Redesigning a minibinder against a hydrogenase maturation protease

A binding site that mixes greasy and charged side chains poses two problems at once: the binder has to cover the hydrophobic surface closely, and it has to avoid burying or repelling the charges beside it. The site here, on a bacterial hydrogenase maturation protease, is of this kind, and the binder is a helical protein of 93 residues. All structures and effects below come from prediction and may not reflect real binding.

Target sequence: MERNGTQQGKIVLGLGNTLRGDDGIGIAATAELAKKFAGRAEFVCTEEMGFALLDYLSGYEEALIIDSICTTGGEAGEIHRFSLEDFPPRANGSAHYLGLPEAAQLAREMRIPFPANVHILGIEISQPFDISPSLSPELKEKLPAILENLESLLRELL

Starting binder sequence: MSAYELALEMKKELKEEMSPEAFEKFKKEHLDPLLKILSKGKDTDPKEVLKAFIGMSKALGHLFKDESNFKGDRDKAIEIQVKYFIKIYKELQ

Co-folded model of the target and the binder:
């Protein structure tokens, strides 16, 4: 039997902090993408992090996480793509999903539903620590291109 | 070490990473309840422990918004939480 009319439980989870300048880019991008991709996945934004993300991911078959990232030598607005298994959280990651690979492992051992595939799209930012409700002028200028690239990736991944 | 003793070690490590005020509130709201759950020994429900760690992650996320809640690298608090959750879970199996 095939479940007609359903997407098999896909979630696009936007992470960040909208009061910390460019650290809000994951949430801002996810909100814009939801307008174009409604019905293809459940679109959710949260400022929660770490093990708290289990509440959002549990029960979905596939997940796409959109977040900010700071890497050595990265250019602001650049989009990095990782799987959960290929991405060590501390070396090249955001604090928002620290511990998520470990939580996924334990969810499997405890037989808690967890997505079979988790894709992470990290949007490069320069500094996440400004207290500001707005993206930096640099990211605002780049945002249309960022969204266009994310749309292409979502058409591939969703 | 027992799961309870591991949680006491986690408490000691977190105290070194958080400001006194943030630590005392976090202790009362999250660490003391976790220790009570783990005091059941063999009768401890691993799902209650996971739920406690989810709550701890939510609390750390709120504290992350203000660097003054931490004595240094804020990521260390999350690393400590992850390290000890894995160790505690293994003791409960």
């Amino acid at each position: 039997m095939e479940r007609n009319g359903t997407q098999q439980g896909k979630i696009v989870l936007g992470l960040g902090n909208t009061l910390r300048g460019d650290d809000g880019i994951g949430i801002a991008a996810t909100a814009e993408l939801a307008k174009k991709f409604a019905g293809r996945a459940e679109f959710v934004c949260t400022e929660e992090m770490g093990f708290a993300l289990l509440d959002y991911l549990s029960g979905y078959e596939e997940a796409l996480i959109i977040d900010s990232i700071c890497t050595t030598g990265g250019e602001a607005g650049e989009i990095h793509r990782f799987s959960l298994e290929d991405f060590p959280p501390r070396a090249n990651g955001s604090a928002h999903y620290l511990g998520l690979p470990e939580a996924a492992q334990l969810a499997r051992e405890m037989r808690i539903p967890f997505p079979a595939n988790v894709h992470i799209l990290g949007i490069e930012i320069s500094q996440p620590f400004d207290i500001s409700p707005s993206l930096s002028p640099e990211l605002k200028e780049k945002l249309p291109a960022i969204l266009e690239n994310l749309e292409s990736l979502l058409r591939e991944l969703l | 070490m027992s799961a309870y003793e591991l949680a006491l070690e986690m408490k000691k490590e977190l105290k070194e990473e958080m400001s006194p005020e943030a630590f005392e509130k976090f202790k009362k709201e999250h660490l003391d309840p976790l220790l009570k759950i783990l005091s059941k020994g063999k009768d401890t429900d691993p799902k209650e422990v996971l739920k406690a760690f989810i709550g701890m992650s939510k609390a750390l996320g709120h504290l992350f918004k203000d660097e003054s809640n931490f004595k240094g690298d804020r990521d260390k608090a999350i690393e400590i939480q992850v390290k000890y959750f894995i160790k505690i879970y293994k003791e409960l199996q």

The target offers a hydrophobic patch made of M49, F51, L54, L98, L106 and M110, bordered by charged residues such as R20, E47, D55, R90 and E102. The binder meets it with its third helix, including L50, F53, I54, S57 and K58, and its fourth, including I78, V82, F85 and Y89. Each mutant is built on the current lead and compared with it, beginning with the starting binder.

If S57G, K58R and E79Q are tested together, the mutant should come out behind the current lead. Originally S57 hydrogen bonds to the backbone of target F51, while K58 and E79 form salt bridges with target D55 and R90. The mutant has no reliable pose, so its contacts cannot be read. Glycine may loosen the helix and glutamine gives up a charge, but no single cause is isolated.

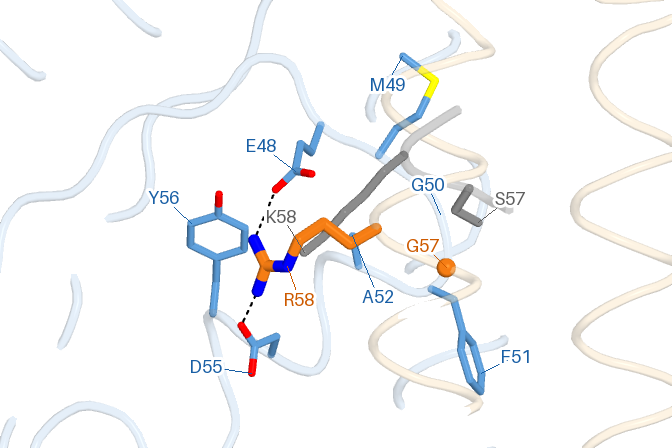
S57G and K58R near target F51, A52 and D55, with old side chains in gray, new ones in orange and target residues in blue. Here and below, any dashes link polar atoms that lie close in one sampled model; the discussion ignores those that don't recur across predictions.

Predicted binding, given L50H, E67S and D75S, drops. Binder L50 lies against target L54 and M110, whereas histidine hydrogen bonds to target D55, and the K58 salt bridge to that aspartate disappears. S75 gains a hydrogen bond to target R90, and position 67 makes no lasting contact. The new polar bonds seem a poor exchange for hydrophobic packing and an ion pair.

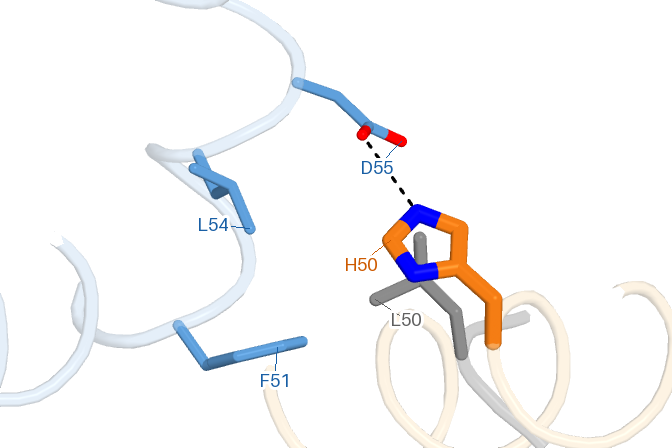
L50H near target F51, L54 and D55, with the old binder overlaid on the new pose.

With S57A, D66R and E79D in place, modelled binding is about the same as for the current lead, which is retained. Alanine loses the serine's hydrogen bond but still touches target F51. The shorter D79 keeps the salt bridge with target R90, and loop position 66 stays off the interface. The serine hydroxyl therefore looks dispensable in this setting.

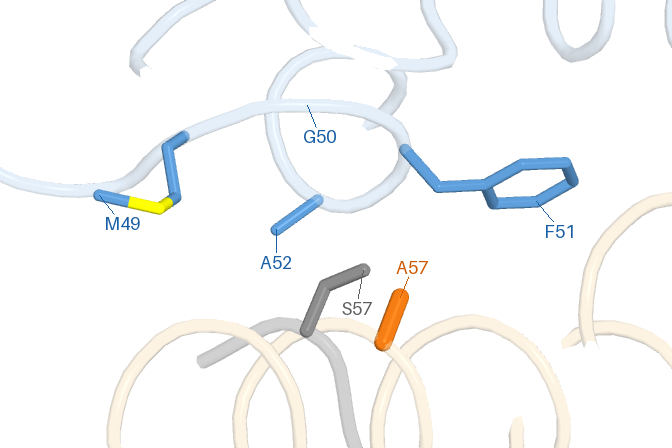
S57A beside target M49, G50, F51 and A52.

A mutant carrying R74N, V82W and Y89Q should fall behind the current lead. It yields no trustworthy pose. Binder V82 had rested against target G99 and E102, where a bulky indole may not fit. The mutant also removes the ring that covered target L106 and M110 and the positive charge near target R20, so crowding is only one possible explanation.

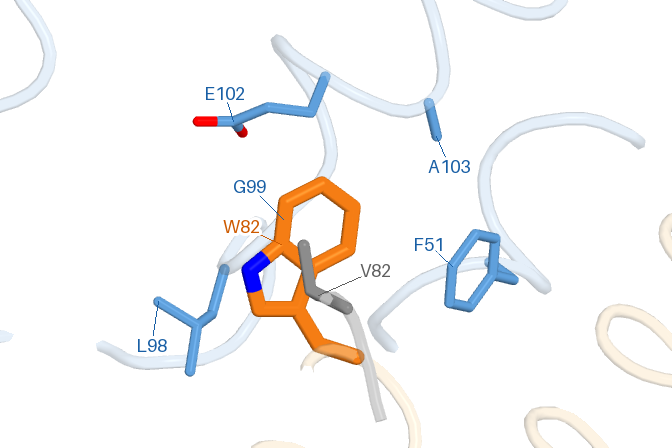
V82W among target F51, L98, G99 and E102.

Computed binding rises with G61T. Glycine only grazes target M49, while threonine packs against target E48 and hydrogen bonds to the M49 backbone. This mutation stands alone, so it earns the credit: a small polar side chain apparently fills a gap and finds a backbone partner. The mutant becomes the current lead.

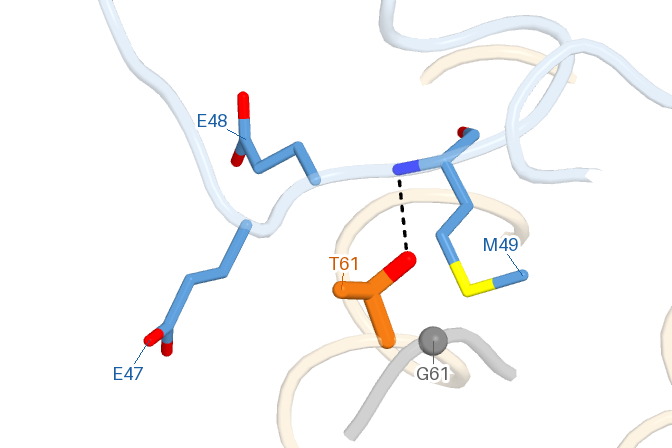
G61T beside target E47, E48 and M49.

With K47R, I54W and R74K in place, predicted binding is weaker than for the current lead. Tryptophan replaces the isoleucine's packing on target F51 with a hydrogen bond to its backbone, and reaches target L54 and I112. Elsewhere, binder V82 loses target F51 and binder K65 loses its salt bridge with target E47. Position 47 still touches target M110, and K74 remains a like charge near target R20. The large ring may be disturbing the fit around F51.

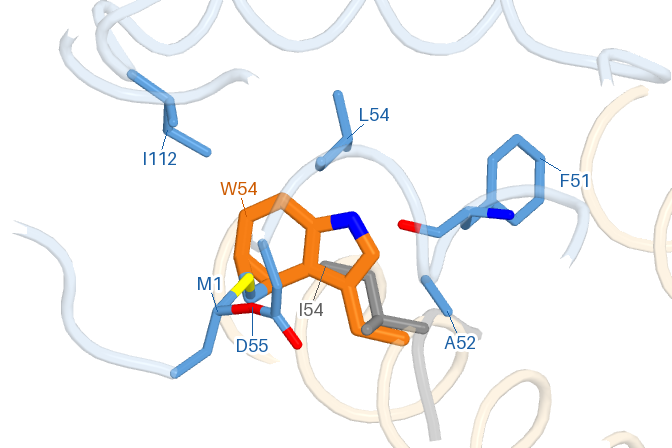
I54W near target F51, L54 and I112.

If P46K, E79A and F85Y are tested, the mutant should trail the current lead. Position 46 remains at the fringe of target M110, and alanine gives up most of the contact that E79 now makes with target L98. Y85 touches target F51 and L106 as phenylalanine did, although binder L50 slips off target L54. Lost packing or a hydroxyl in greasy surroundings could account for the result.

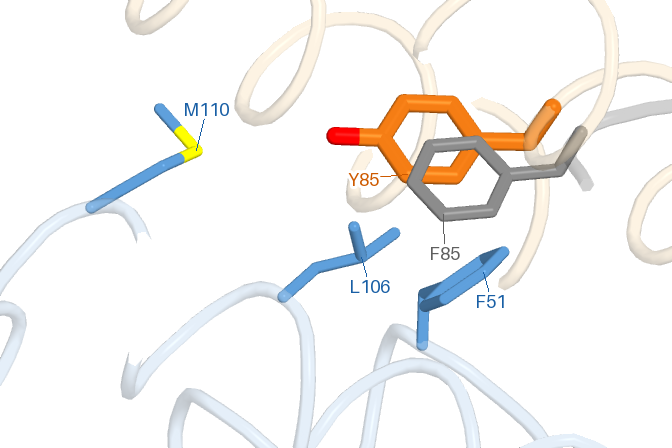
F85Y beside target F51, L106 and M110.

Binding is expected to rise with P46L, A52F and Q93K. Leucine, like proline, only brushes target M110, and binder positions 52 and 93 make no steady target contact before or after. The contacts do not explain this gain. All three mutations pass into the current lead.

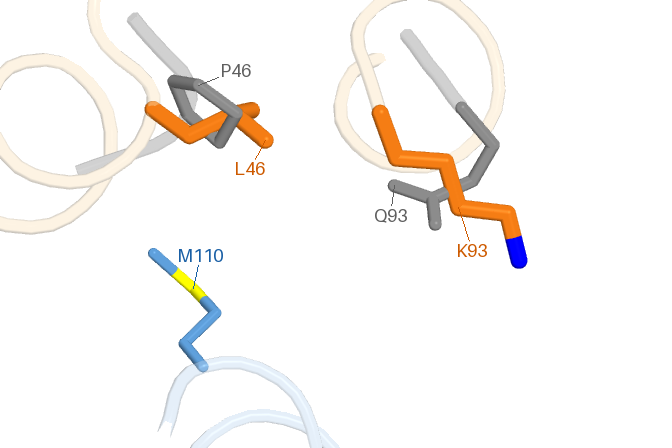
P46L and Q93K, shown with target M110.

With L46M, E79I and F85I in place, modelled binding is much weaker than for the current lead. Binder F85 spans target F51 and L106, but isoleucine reaches only F51. I79 hardly meets target L98, M46 stays peripheral, and binder I54 loses target F51. S57 gains backbone hydrogen bonds, which apparently cannot make up for the thinner hydrophobic packing.

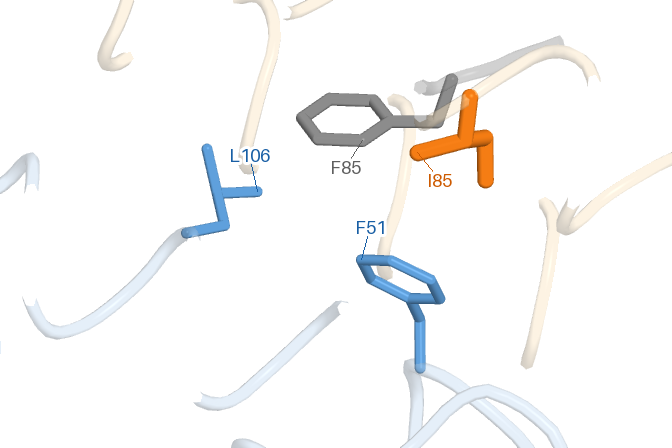
F85I with target F51 and L106.

Tested together, R74E, D75E and Y89V should come out ahead of the current lead. Binder R74 sits near target R20, positive against positive; glutamate removes that opposition and packs on target M49. The longer E75 reaches target A95. V89 keeps target L106 but gives up the tyrosine's contact with M110 and hydrogen bond to E109, while binder L46 and K47 settle onto target M110 and I112, respectively. Relief of repulsion is a plausible contributor, though it is not isolated. All three mutations join the current lead.

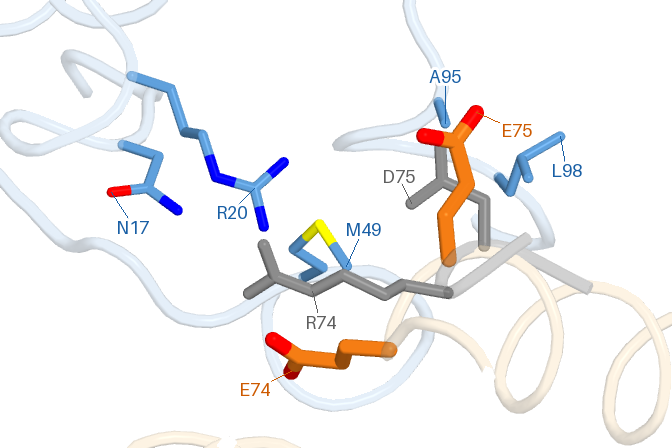
R74E and D75E near target R20, M49, A95 and L98.

Predicted binding, given M10Q, K47R and Q81L, stays level, and the current lead stands. Binder position 10 is away from the target, and position 81 only skims target F51 either way. R47 trades contact with target I112 for a hydrogen bond to the backbone of target M110. Binder E75 and E79 form salt bridges with target R90 while E74 leaves target M49, with no net benefit.

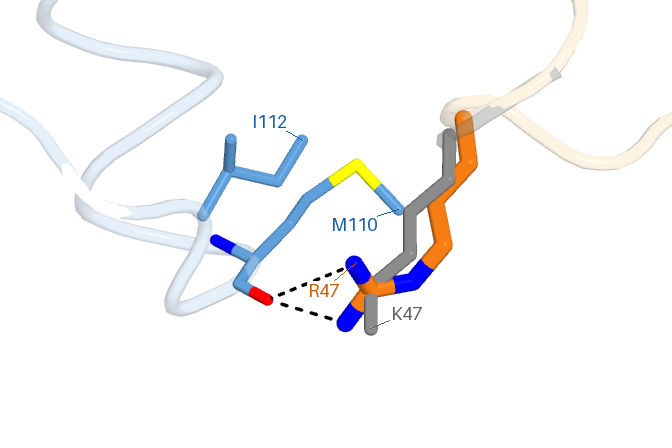
K47R beside target M110 and I112.

With K47R alone, computed binding is about the same as for the current lead, so lysine stays. Arginine again gains the hydrogen bond to target M110 and loses target I112. Either long, basic side chain seems to suit this edge.

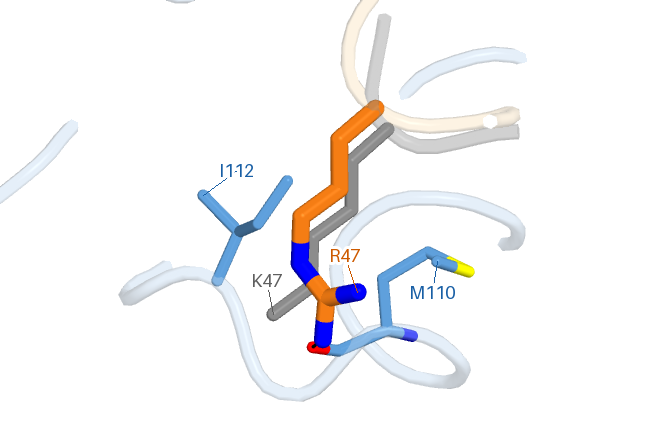
The single mutation K47R with target M110 and I112.

If F53I, E74A and E75R are tested, the mutant should rank below the current lead. I53 keeps target F51 and adds L106, and R75 moves from target A95 to G93, L98 and the backbone of S94. However, A74 loses target M49, binder K47 loses target M110 and I112, and binder L50 leaves target L54 for those two residues. Besides the shifted packing, replacing two acids may be costly near target R20 and R90.

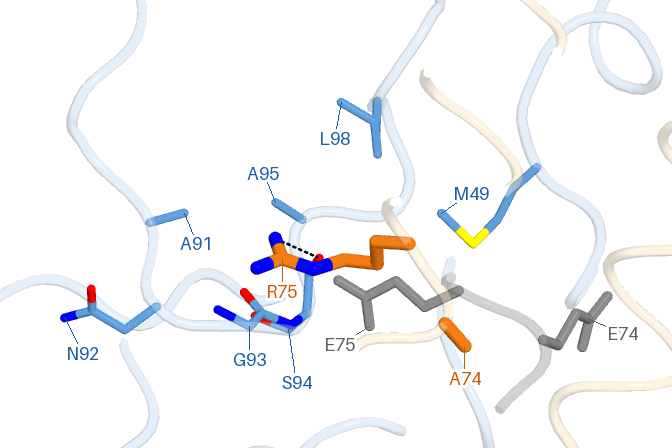
E74A and E75R near target M49, G93, S94 and L98.

Expected binding drops sharply with L46Q, K47D and L50F. Q46 and D47 nearly lose touch with target M110. F50 keeps target L54 and adds L106, M110 and I112, yet binder F53 and I54 both come off target F51. The larger ring may prop the helix away from the patch, so a residue can gain contacts while its neighbours suffer.

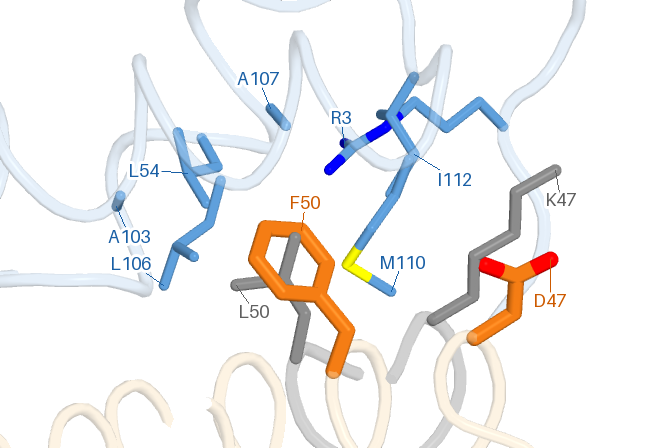
K47D and L50F near target L54, L106, M110 and I112.

With only L50V in place, predicted binding is far weaker than for the current lead. Valine touches target M110 instead of target L54, and binder K47, F53 and E74 lose target I112, F51 and M49, respectively. This isolates position 50: leucine's length and shape appear to seat the whole helix.

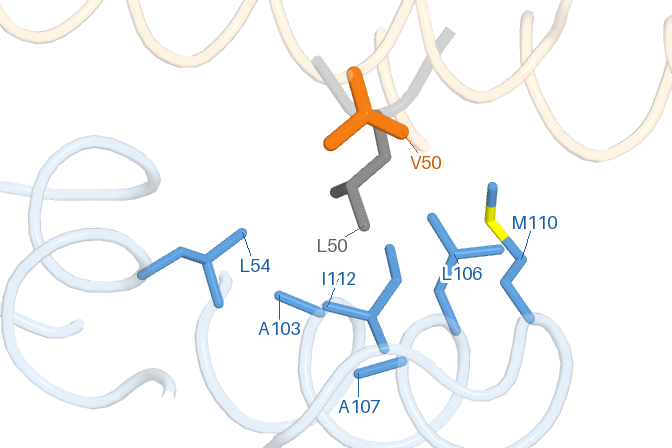
L50V near target L54, L106 and M110.

The best design overall is the lead carrying P46L, A52F, G61T, R74E, D75E, Y89V and Q93K. It is predicted to bind far better than the starting binder, with a confidently modelled interface in which K93 now forms a salt bridge with target E109.

Final binder sequence: MSAYELALEMKKELKEEMSPEAFEKFKKEHLDPLLKILSKGKDTDLKEVLKFFIGMSKALTHLFKDESNFKGDEEKAIEIQVKYFIKIVKELK

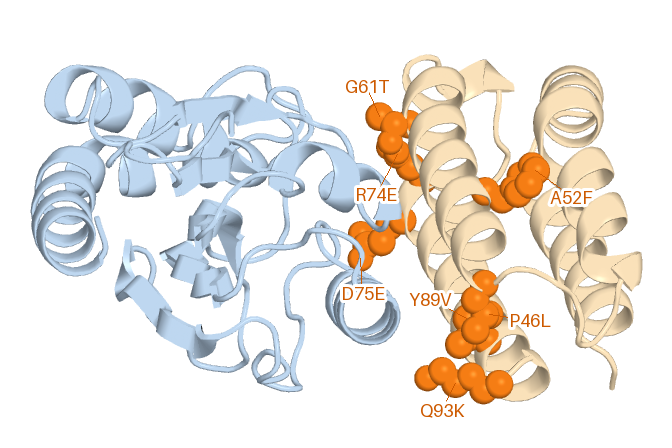
The final complex, with the target in pale blue, the binder in pale orange and side chains that differ from the start as orange spheres.

For this target, the predictions favor a closely fitted hydrophobic centre: binder L50 against target L54, binder F53, I54, V82 and F85 around target F51, with F85 extending to L106, and binder I78 on target L98. Leucine at 50 has the clearest support, since valine alone is very costly and the histidine and phenylalanine mutants also fall behind. Tryptophan at 54 or 82 and replacements for F85 look best avoided, although these appear only alongside other mutations.

Around that centre, the predictions favor threonine at binder position 61 to meet the target's M49 backbone, serine or alanine at 57, lysine or arginine at 47, and retaining K58 opposite target D55. They lean toward glutamates at 74 and 75 over a positive charge near target R20, and they accept valine at 89. They disfavor extra hydrogen bonds or contacts that come at the expense of packing on target F51 and L54.